# Reading a nanobody's interface with a tail assembly chaperone

We began with a 112-residue nanobody set against a tail assembly chaperone from Typhavirus. Every structure and binding effect here was predicted by computation; nothing was measured.

Target sequence: MITVEPGRAKDPAHVKSIWIHRPDHLPQLVGVLVKRVGTGDERTGWTIELTPQLQDRLTDQQKLHLKHVTGRFPNRTEGEHGAAVVVGMLLSWWMANQLPRNTFDDLETAVR

Starting nanobody: EVQLVESGGGLVQAGGSLRLSCVASGIDVSRNLLAWYRQPPGNERDWVATIFRDTIDYADSVKGRFTVSRDNAKNTLYLQMNSLEPEDTATYYCWDNFNRIWGQGTLVTVSS

Structure prediction before any mutation:
């Protein structure tokens, strides 16, 4: 029997983890950029998907603002630019006290 | 506490089939990015398949032979493996991307 040691999985090519970098905090996982196969009228593209915990903490107004700056991106690079915008909005809301101070505290934290 | 428990591994002859299960607790399999990985003896863990919402992706080496599904009522992820080859011999792991956690693994041995 092979004993499994704890470890970090490599993200496959169709997934990129998205981390928020707050001052004086280790990076924390807020979501993924993921390639979604197109169906019907939608083409294949990259989408930004926040963790369920974080989504459940956003107001309807904040979700609406995020929807305006996200979509199905044609390639990974454009998706990464979109992810940077989303992280910037989350950070701005947190810095401006428009998110609770503990919003990110229980999200997965990067190992140093 | 998030926990993933794999089962269904065993010894099977080449050309045979097995169905693996991954029972989850502490997360909702319908909302999380989940994956199957495998670790062949003496090798590193390789990605097998990812499921997120309506999107399922497979590694090229398993396309057409392996199928991922889930049962949301049982909070369980499945891997149906058909047309098994000796090269499929490995410990199979369930992975939750958002919590960065592995199950304990289930060993699949394919004999010729």
């Amino acid at each position: 029997m092979i004993t499994v040691e704890p470890g970090r999985a490599k993200d496959p090519a169709h997934v990129k983890s998205i981390w928020i970098h707050r001052p004086d905090h280790l990076p924390q996982l807020v979501g993924v950029l993921v390639k979604r196969v197109g169906t019907g009228d939608e083409r294949t593209g990259w989408t930004i998907e926040l963790t369920p915990q974080l989504q459940d903490r956003l107001t309807d107004q904040q979700k609406l603002h995020l929807k305006h700056v996200t979509g199905r991106f044609p390639n990974r690079t454009e998706g990464e630019h979109g992810a940077a915008v989303v992280v910037g909005m989350l950070l701005s809301w947190w810095m401006a006290n428009q998110l609770p101070r503990n919003t990110f505290d229980d999200l997965e934290t990067a190992v140093r | 506490e998030v926990q993933l428990v794999e089962s269904g591994g065993g010894l099977v002859q080449a050309g045979g089939s097995l169905r693996l299960s991954c029972v989850a607790s502490g997360i909702d399999v319908s909302r999380n990015l989940l994956a199957w990985y495998r670790q062949p003896p003496g090798n590193e863990r390789d990605w097998v398949a990812t499921i997120f919402r309506d999107t399922i992706d497979y590694a090229d080496s398993v396309k057409g032979r392996f199928t991922v599904s889930r049962d949301n009522a049982k909070n369980t992820l499945y891997l149906q493996m058909n047309s098994l080859e000796p090269e499929d011999t490995a410990t199979y792991y369930c992975w939750d991307n958002f919590n960065r956690i592995w199950g304990q693994g289930t060993l699949v041995t394919v004999s010729s």

Numbering runs sequentially along each chain, with no antibody scheme.

The nanobody sat across the target's strands. From CDR1, R31 formed a salt bridge with the target's helical D56, while L33 lay on strand valines. CDR2 faced the target's H14, V34, R36 and E49. From CDR3, F98 covered a patch around the target's P52, and R100 reached its D11 and S17. Framework residues met the target's loop from A9 to H14.

## 1. T55W

Introduce T55W, and what we got was a steep decline in predicted binding. The binder's T55 had rested against the target's R36 and hydrogen-bonded to it. With tryptophan there was no reliable pose, perhaps because so large a ring could not fit a small polar residue's place.

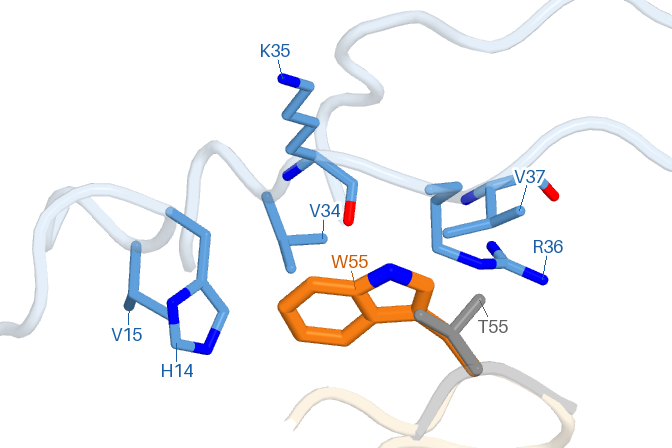
T55W is overlaid on the earlier pose near target R36 and V37, with the old side chain gray, the new one orange and target residues blue. In every panel, a dashed line is a polar contact in that particular model; the discussion ignores those that don't recur across predictions.

## 2. R100G

For this binder, R100G badly hindered predicted binding. The arginine had made a salt bridge with the target's D11, hydrogen-bonded to S17 and leaned on E108. Glycine has no side chain to do any of that, which may explain why the mutant found no convincing placement.

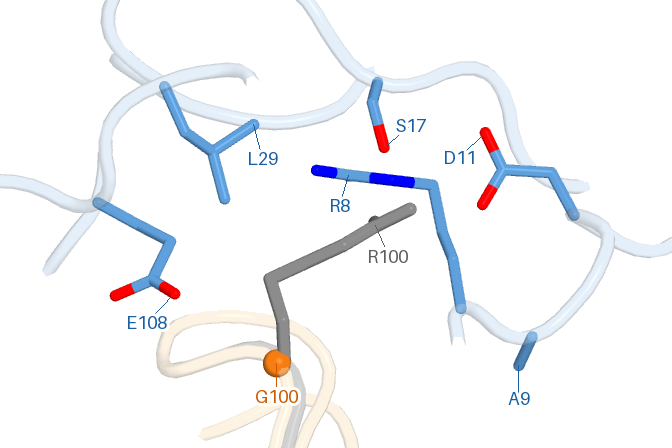
R100G is overlaid on the earlier pose beside target D11, S17 and E108.

## 3. F98P

In the F98P mutant, predicted recognition of the target was far poorer than in the running best. The phenylalanine had covered the target's G31, V32, T51 and P52. Proline offers less surface and constrains the backbone; either could explain the lack of a dependable pose.

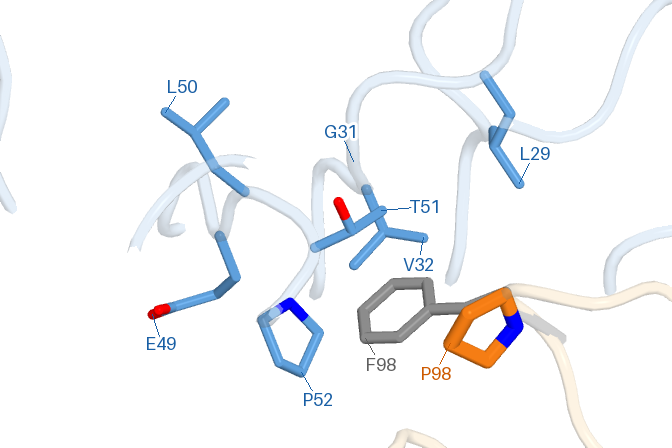
F98P is overlaid on the earlier pose among target G31, V32, T51 and P52.

## 4. L33E and R100D

Per the model, L33E with R100D probably lowered affinity sharply, and the complex was left uncertain. One change put a charge where leucine had touched the target's V15, V32 and V34. The other reversed the charge facing the target's acidic D11. Both looked unfavorable, but we could not divide the blame.

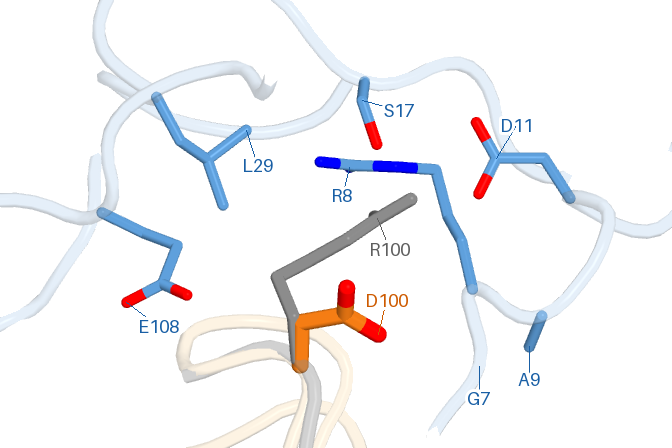
R100D is overlaid on the earlier pose near target D11, S17 and E108.

## 5. D57T

As a result of D57T, predicted affinity decreased greatly. The aspartate had simply rested against the target's H14, yet threonine gave no trustworthy pose. That modest contact did not explain so large an effect.

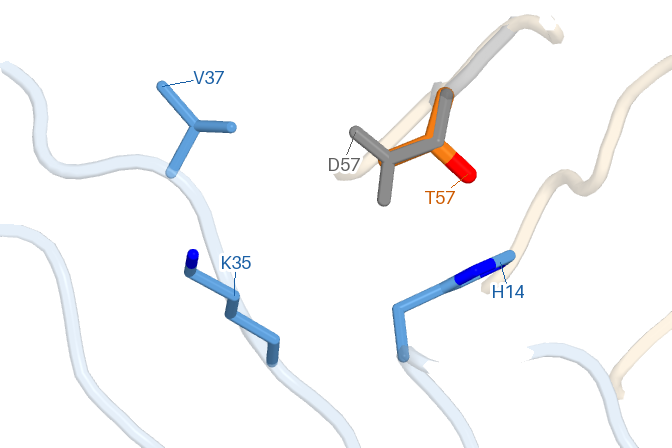
D57T is overlaid on the earlier pose near target H14, K35 and V37.

## 6. F52L

With F52L, what we got was a large decline in computed binding. The binder's ring had lain against the target's V34 and E49. Leucine kept the hydrophobic character but yielded no settled pose, suggesting that the ring's size or flat shape mattered.

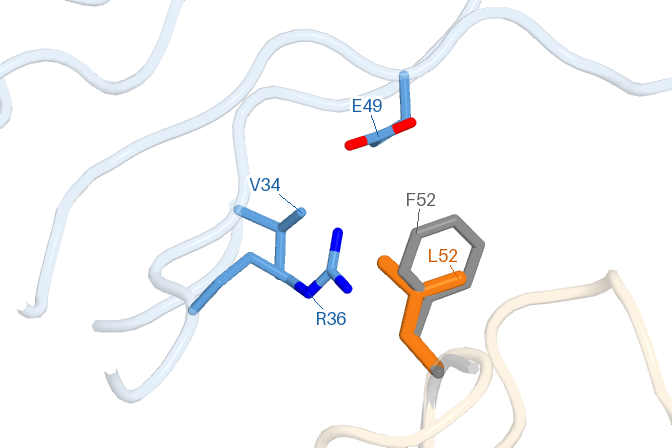
F52L is overlaid on the earlier pose beside target V34, R36 and E49.

## 7. F98Q

For this binder, F98Q was predicted to hinder binding severely, again with no credible placement. Glutamine is flexible and polar, probably a poor cover for the target's V32 and P52. With proline also faring badly, the loss of the phenylalanine itself seemed the likely common cause.

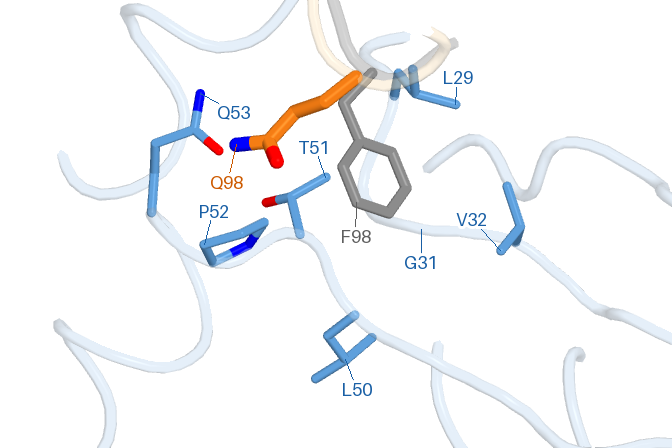
F98Q is overlaid on the earlier pose near target G31, V32, T51 and P52.

## 8. N97E

In the N97E mutant, predicted recognition improved over the running best. The asparagine had only grazed the target. The longer glutamate lay against the target's V15 and V32 and hydrogen-bonded to S17, although the binder's L33 lost touch with V32. Extra reach plausibly turned a marginal position into a working one, and we carried N97E forward.

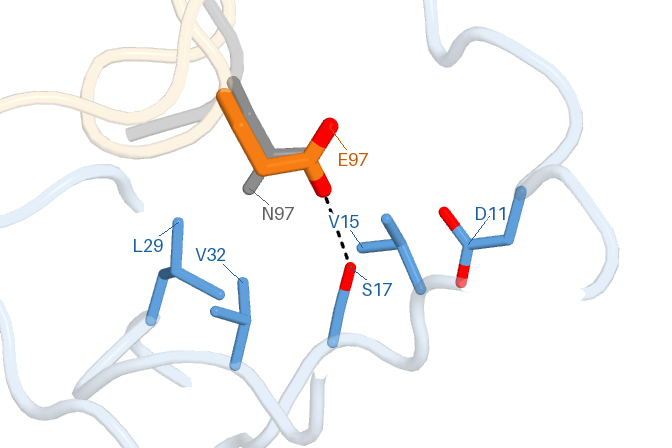
N97E is shown among target D11, V15, S17, L29 and V32.

## 9. F52R

Per the model, F52R probably lowered affinity a great deal. In the running best, the binder's ring sat against the target's R36 and E49. Arginine might have paired with E49, but would also have brought positive charge near R36. No reliable pose emerged.

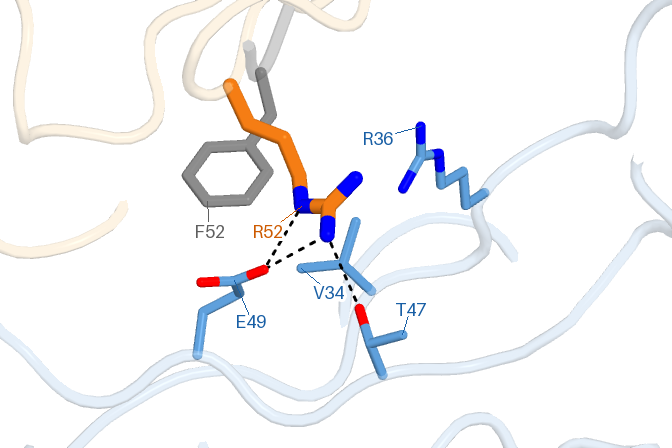
F52R is shown near target V34, R36 and E49.

## 10. R31N

As a result of R31N, computed affinity decreased steeply. Asparagine lost the salt bridge to the target's D56 and only brushed P52. The pose shifted too: the binder's L33 left the target's V34, and its W47 and T50 lost interactions with the target's H14. The arginine may have been helping to hold the whole nanobody in register.

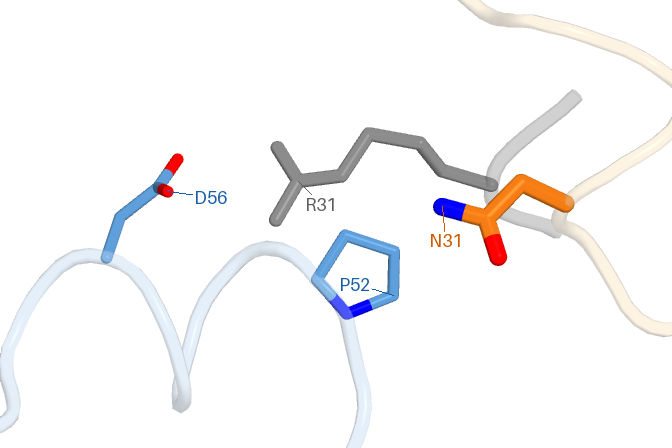
R31N is shown beside target P52 and D56.

## 11. N32L

Introducing N32L gave us essentially no shift in predicted binding. Asparagine had skimmed the target's P52, and leucine made no lasting contact. Elsewhere, the binder's I27 and N99 picked up the target's P52 and Q53, while its F98 and R100 let go of the target's G31 and E108. These exchanges may have cancelled, and the running best stayed.

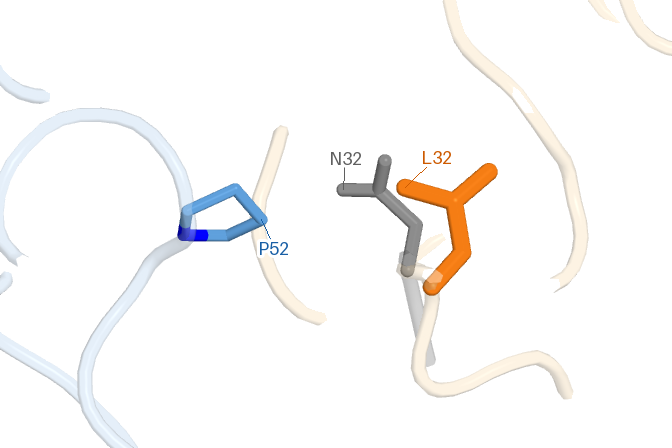
N32L is shown near target P52.

## 12. T55N and I56M

For this binder, T55N with I56M helped predicted binding. Asparagine stayed against the target's R36, giving up threonine's hydrogen bond there for one to the backbone of V37. Methionine only brushed V37, where isoleucine had made no steady contact, and the binder's D57 also settled against that valine. The backbone bond was an attractive explanation, but neither change was tested alone. Both joined N97E in the running best.

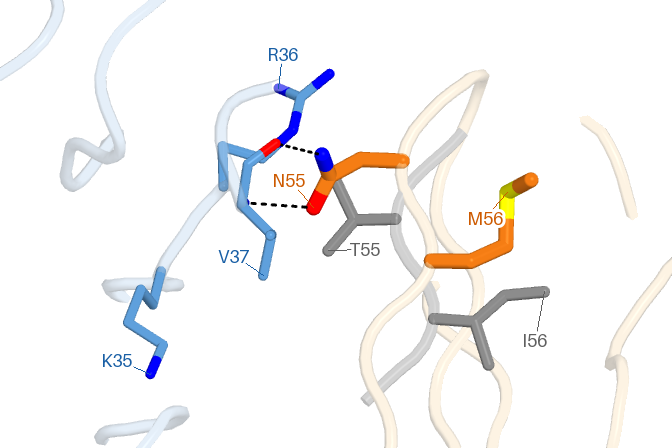
T55N and I56M are shown beside target K35, R36 and V37.

## 13. R31M

In the R31M mutant, predicted recognition was poorer than in the running best. Methionine is long but uncharged; it made no salt bridge with the target's D56 and scarcely reached P52. The penalty was milder than with asparagine, but both results pointed to a need for arginine's charge and reach.

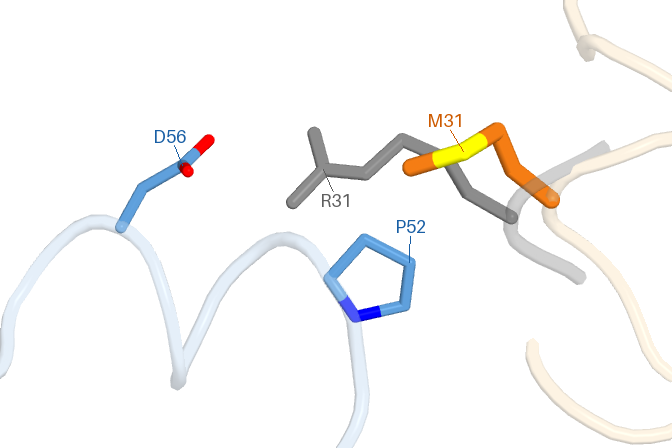
R31M is shown beside target P52 and D56.

## 14. D57E

Per the model, D57E probably did not alter affinity much. The side chain traded contact with the target's V37 for contact with H14. Set beside the threonine result, this hinted that an acid of either length suited the position, though neither formed a salt bridge. We kept the aspartate.

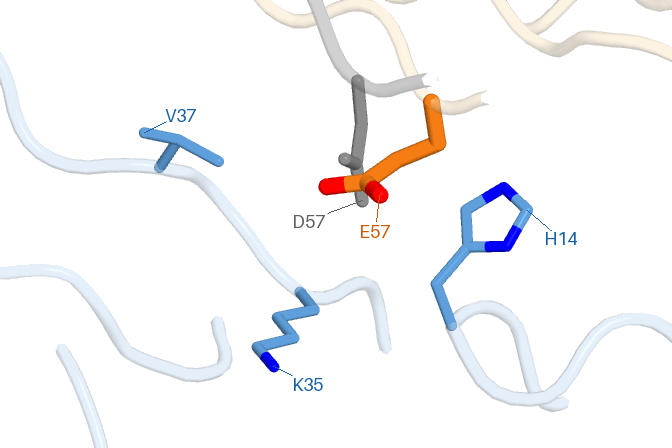
D57E is shown near target H14, K35 and V37.

## 15. N32Y

As a result of N32Y, predicted affinity increased. Where asparagine had hardly met the target, tyrosine lay against its P52 and hydrogen-bonded to Q53, while the binder's E97 lost contact with the target's V32. Aromatic rings sit well on proline, and tyrosine adds a polar tip; leucine had offered neither feature. N32Y was carried forward.

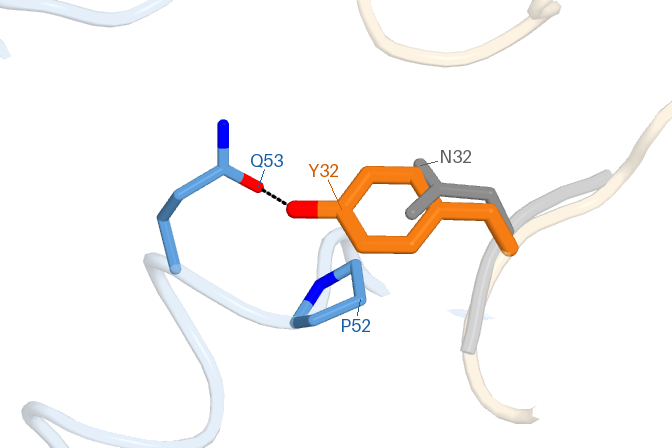
N32Y is shown beside target P52 and Q53.

## 16. F52S

With F52S, what we got was a decline in predicted binding. Serine replaced the ring's contact with the target's E49 with a hydrogen bond, and the binder's E97 regained the target's V32. That apparently fell short of replacing the ring, although the penalty was smaller than with leucine or arginine.

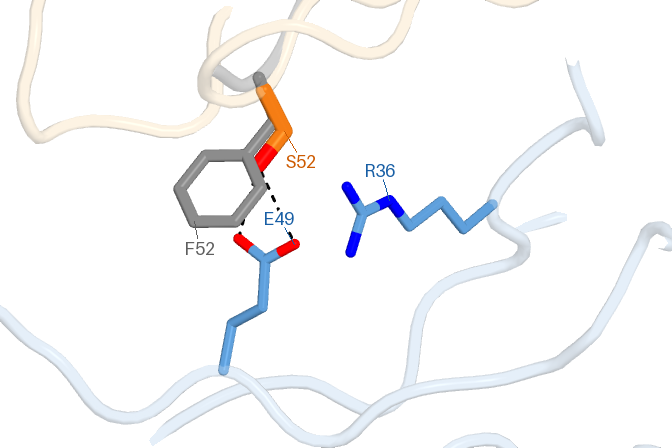
F52S is shown near target R36 and E49.

## 17. Y32V and N55A

For this binder, Y32V with N55A strongly hindered modelled binding. Valine lost the bond to the target's Q53 and only grazed P52. Alanine lost the bond to the target's V37 backbone and barely reached R36, and the binder's D57 also came away from V37. The binder's D54 gained a salt bridge to the target's R36, and its E97 a hydrogen bond to the target's S17, apparently without compensating. We could not say which change cost more.

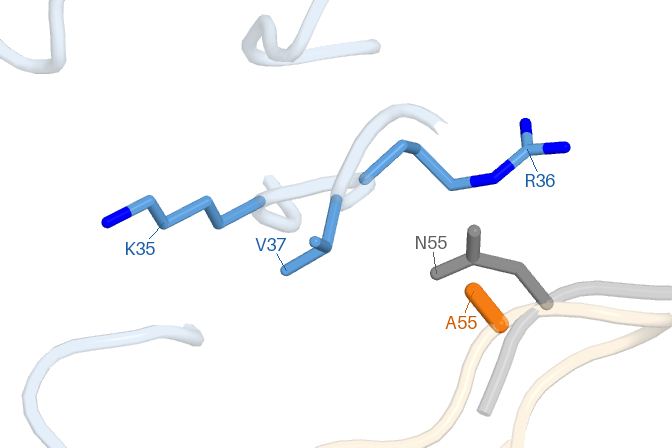
N55A is shown beside target K35, R36 and V37.

## 18. F52H and R100Y

In the mutant carrying F52H and R100Y, predicted recognition was far poorer than in the running best. Histidine kept contact with the target's E49 and added a hydrogen bond to R36. Tyrosine preserved arginine's contacts with the target's S17, W19 and L29 and also touched R8 and E108, but lost the salt bridge, which by now went to the target's E5. That lost charge may have mattered, but so may the loss of phenylalanine; the contacts alone did not explain the size of the drop.

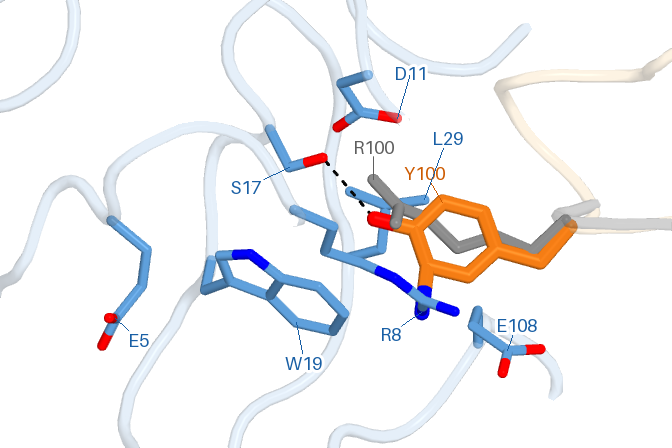
R100Y is shown among target E5, R8, S17, W19, L29 and E108.

## What the target asked of a binder

The best design overall came from mutant 15 and carried N32Y, T55N, I56M and N97E. It was predicted to bind far better than the start, with moderate confidence in the modelled interface.

Final nanobody: EVQLVESGGGLVQAGGSLRLSCVASGIDVSRYLLAWYRQPPGNERDWVATIFRDNMDYADSVKGRFTVSRDNAKNTLYLQMNSLEPEDTATYYCWDEFNRIWGQGTLVTVSS

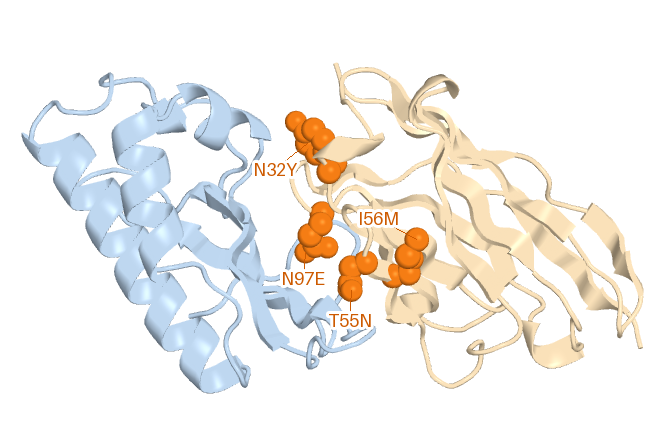
The final complex is shown with the target pale blue, the binder pale orange and the side chains that differ from the start as orange spheres.

At the target's helix, the predictions favored a long positive side chain at binder position 31 to reach target D56, and tyrosine at 32 to meet target P52 and Q53. Along the strands, they favored phenylalanine at binder positions 98 and 52, the first covering target V32 and P52 and the second lying against target E49. Near target R36 and V37, they favored a compact hydrogen-bonding residue at binder position 55, with asparagine tested only alongside M56, and an acid at 57.

Toward the target's N-terminal loop, they favored glutamate at binder position 97, which ended up against target V15 and salt-bridged to target R8, despite the nearby acidic D11. They also favored keeping the binder's R100 within reach of a target acid and S17. The binder's W47 and T50 held target H14 in the final design, but were never varied.

The predictions argued against removing the charge at binder position 31, stripping the side chain at 100, swapping out either phenylalanine, or placing a bulky ring at 55. More tentatively, they disfavored a charge at 33, where leucine met target valine. A new hydrogen bond alone was no guarantee: the changes that were kept added contacts while leaving those arginines and phenylalanines in place.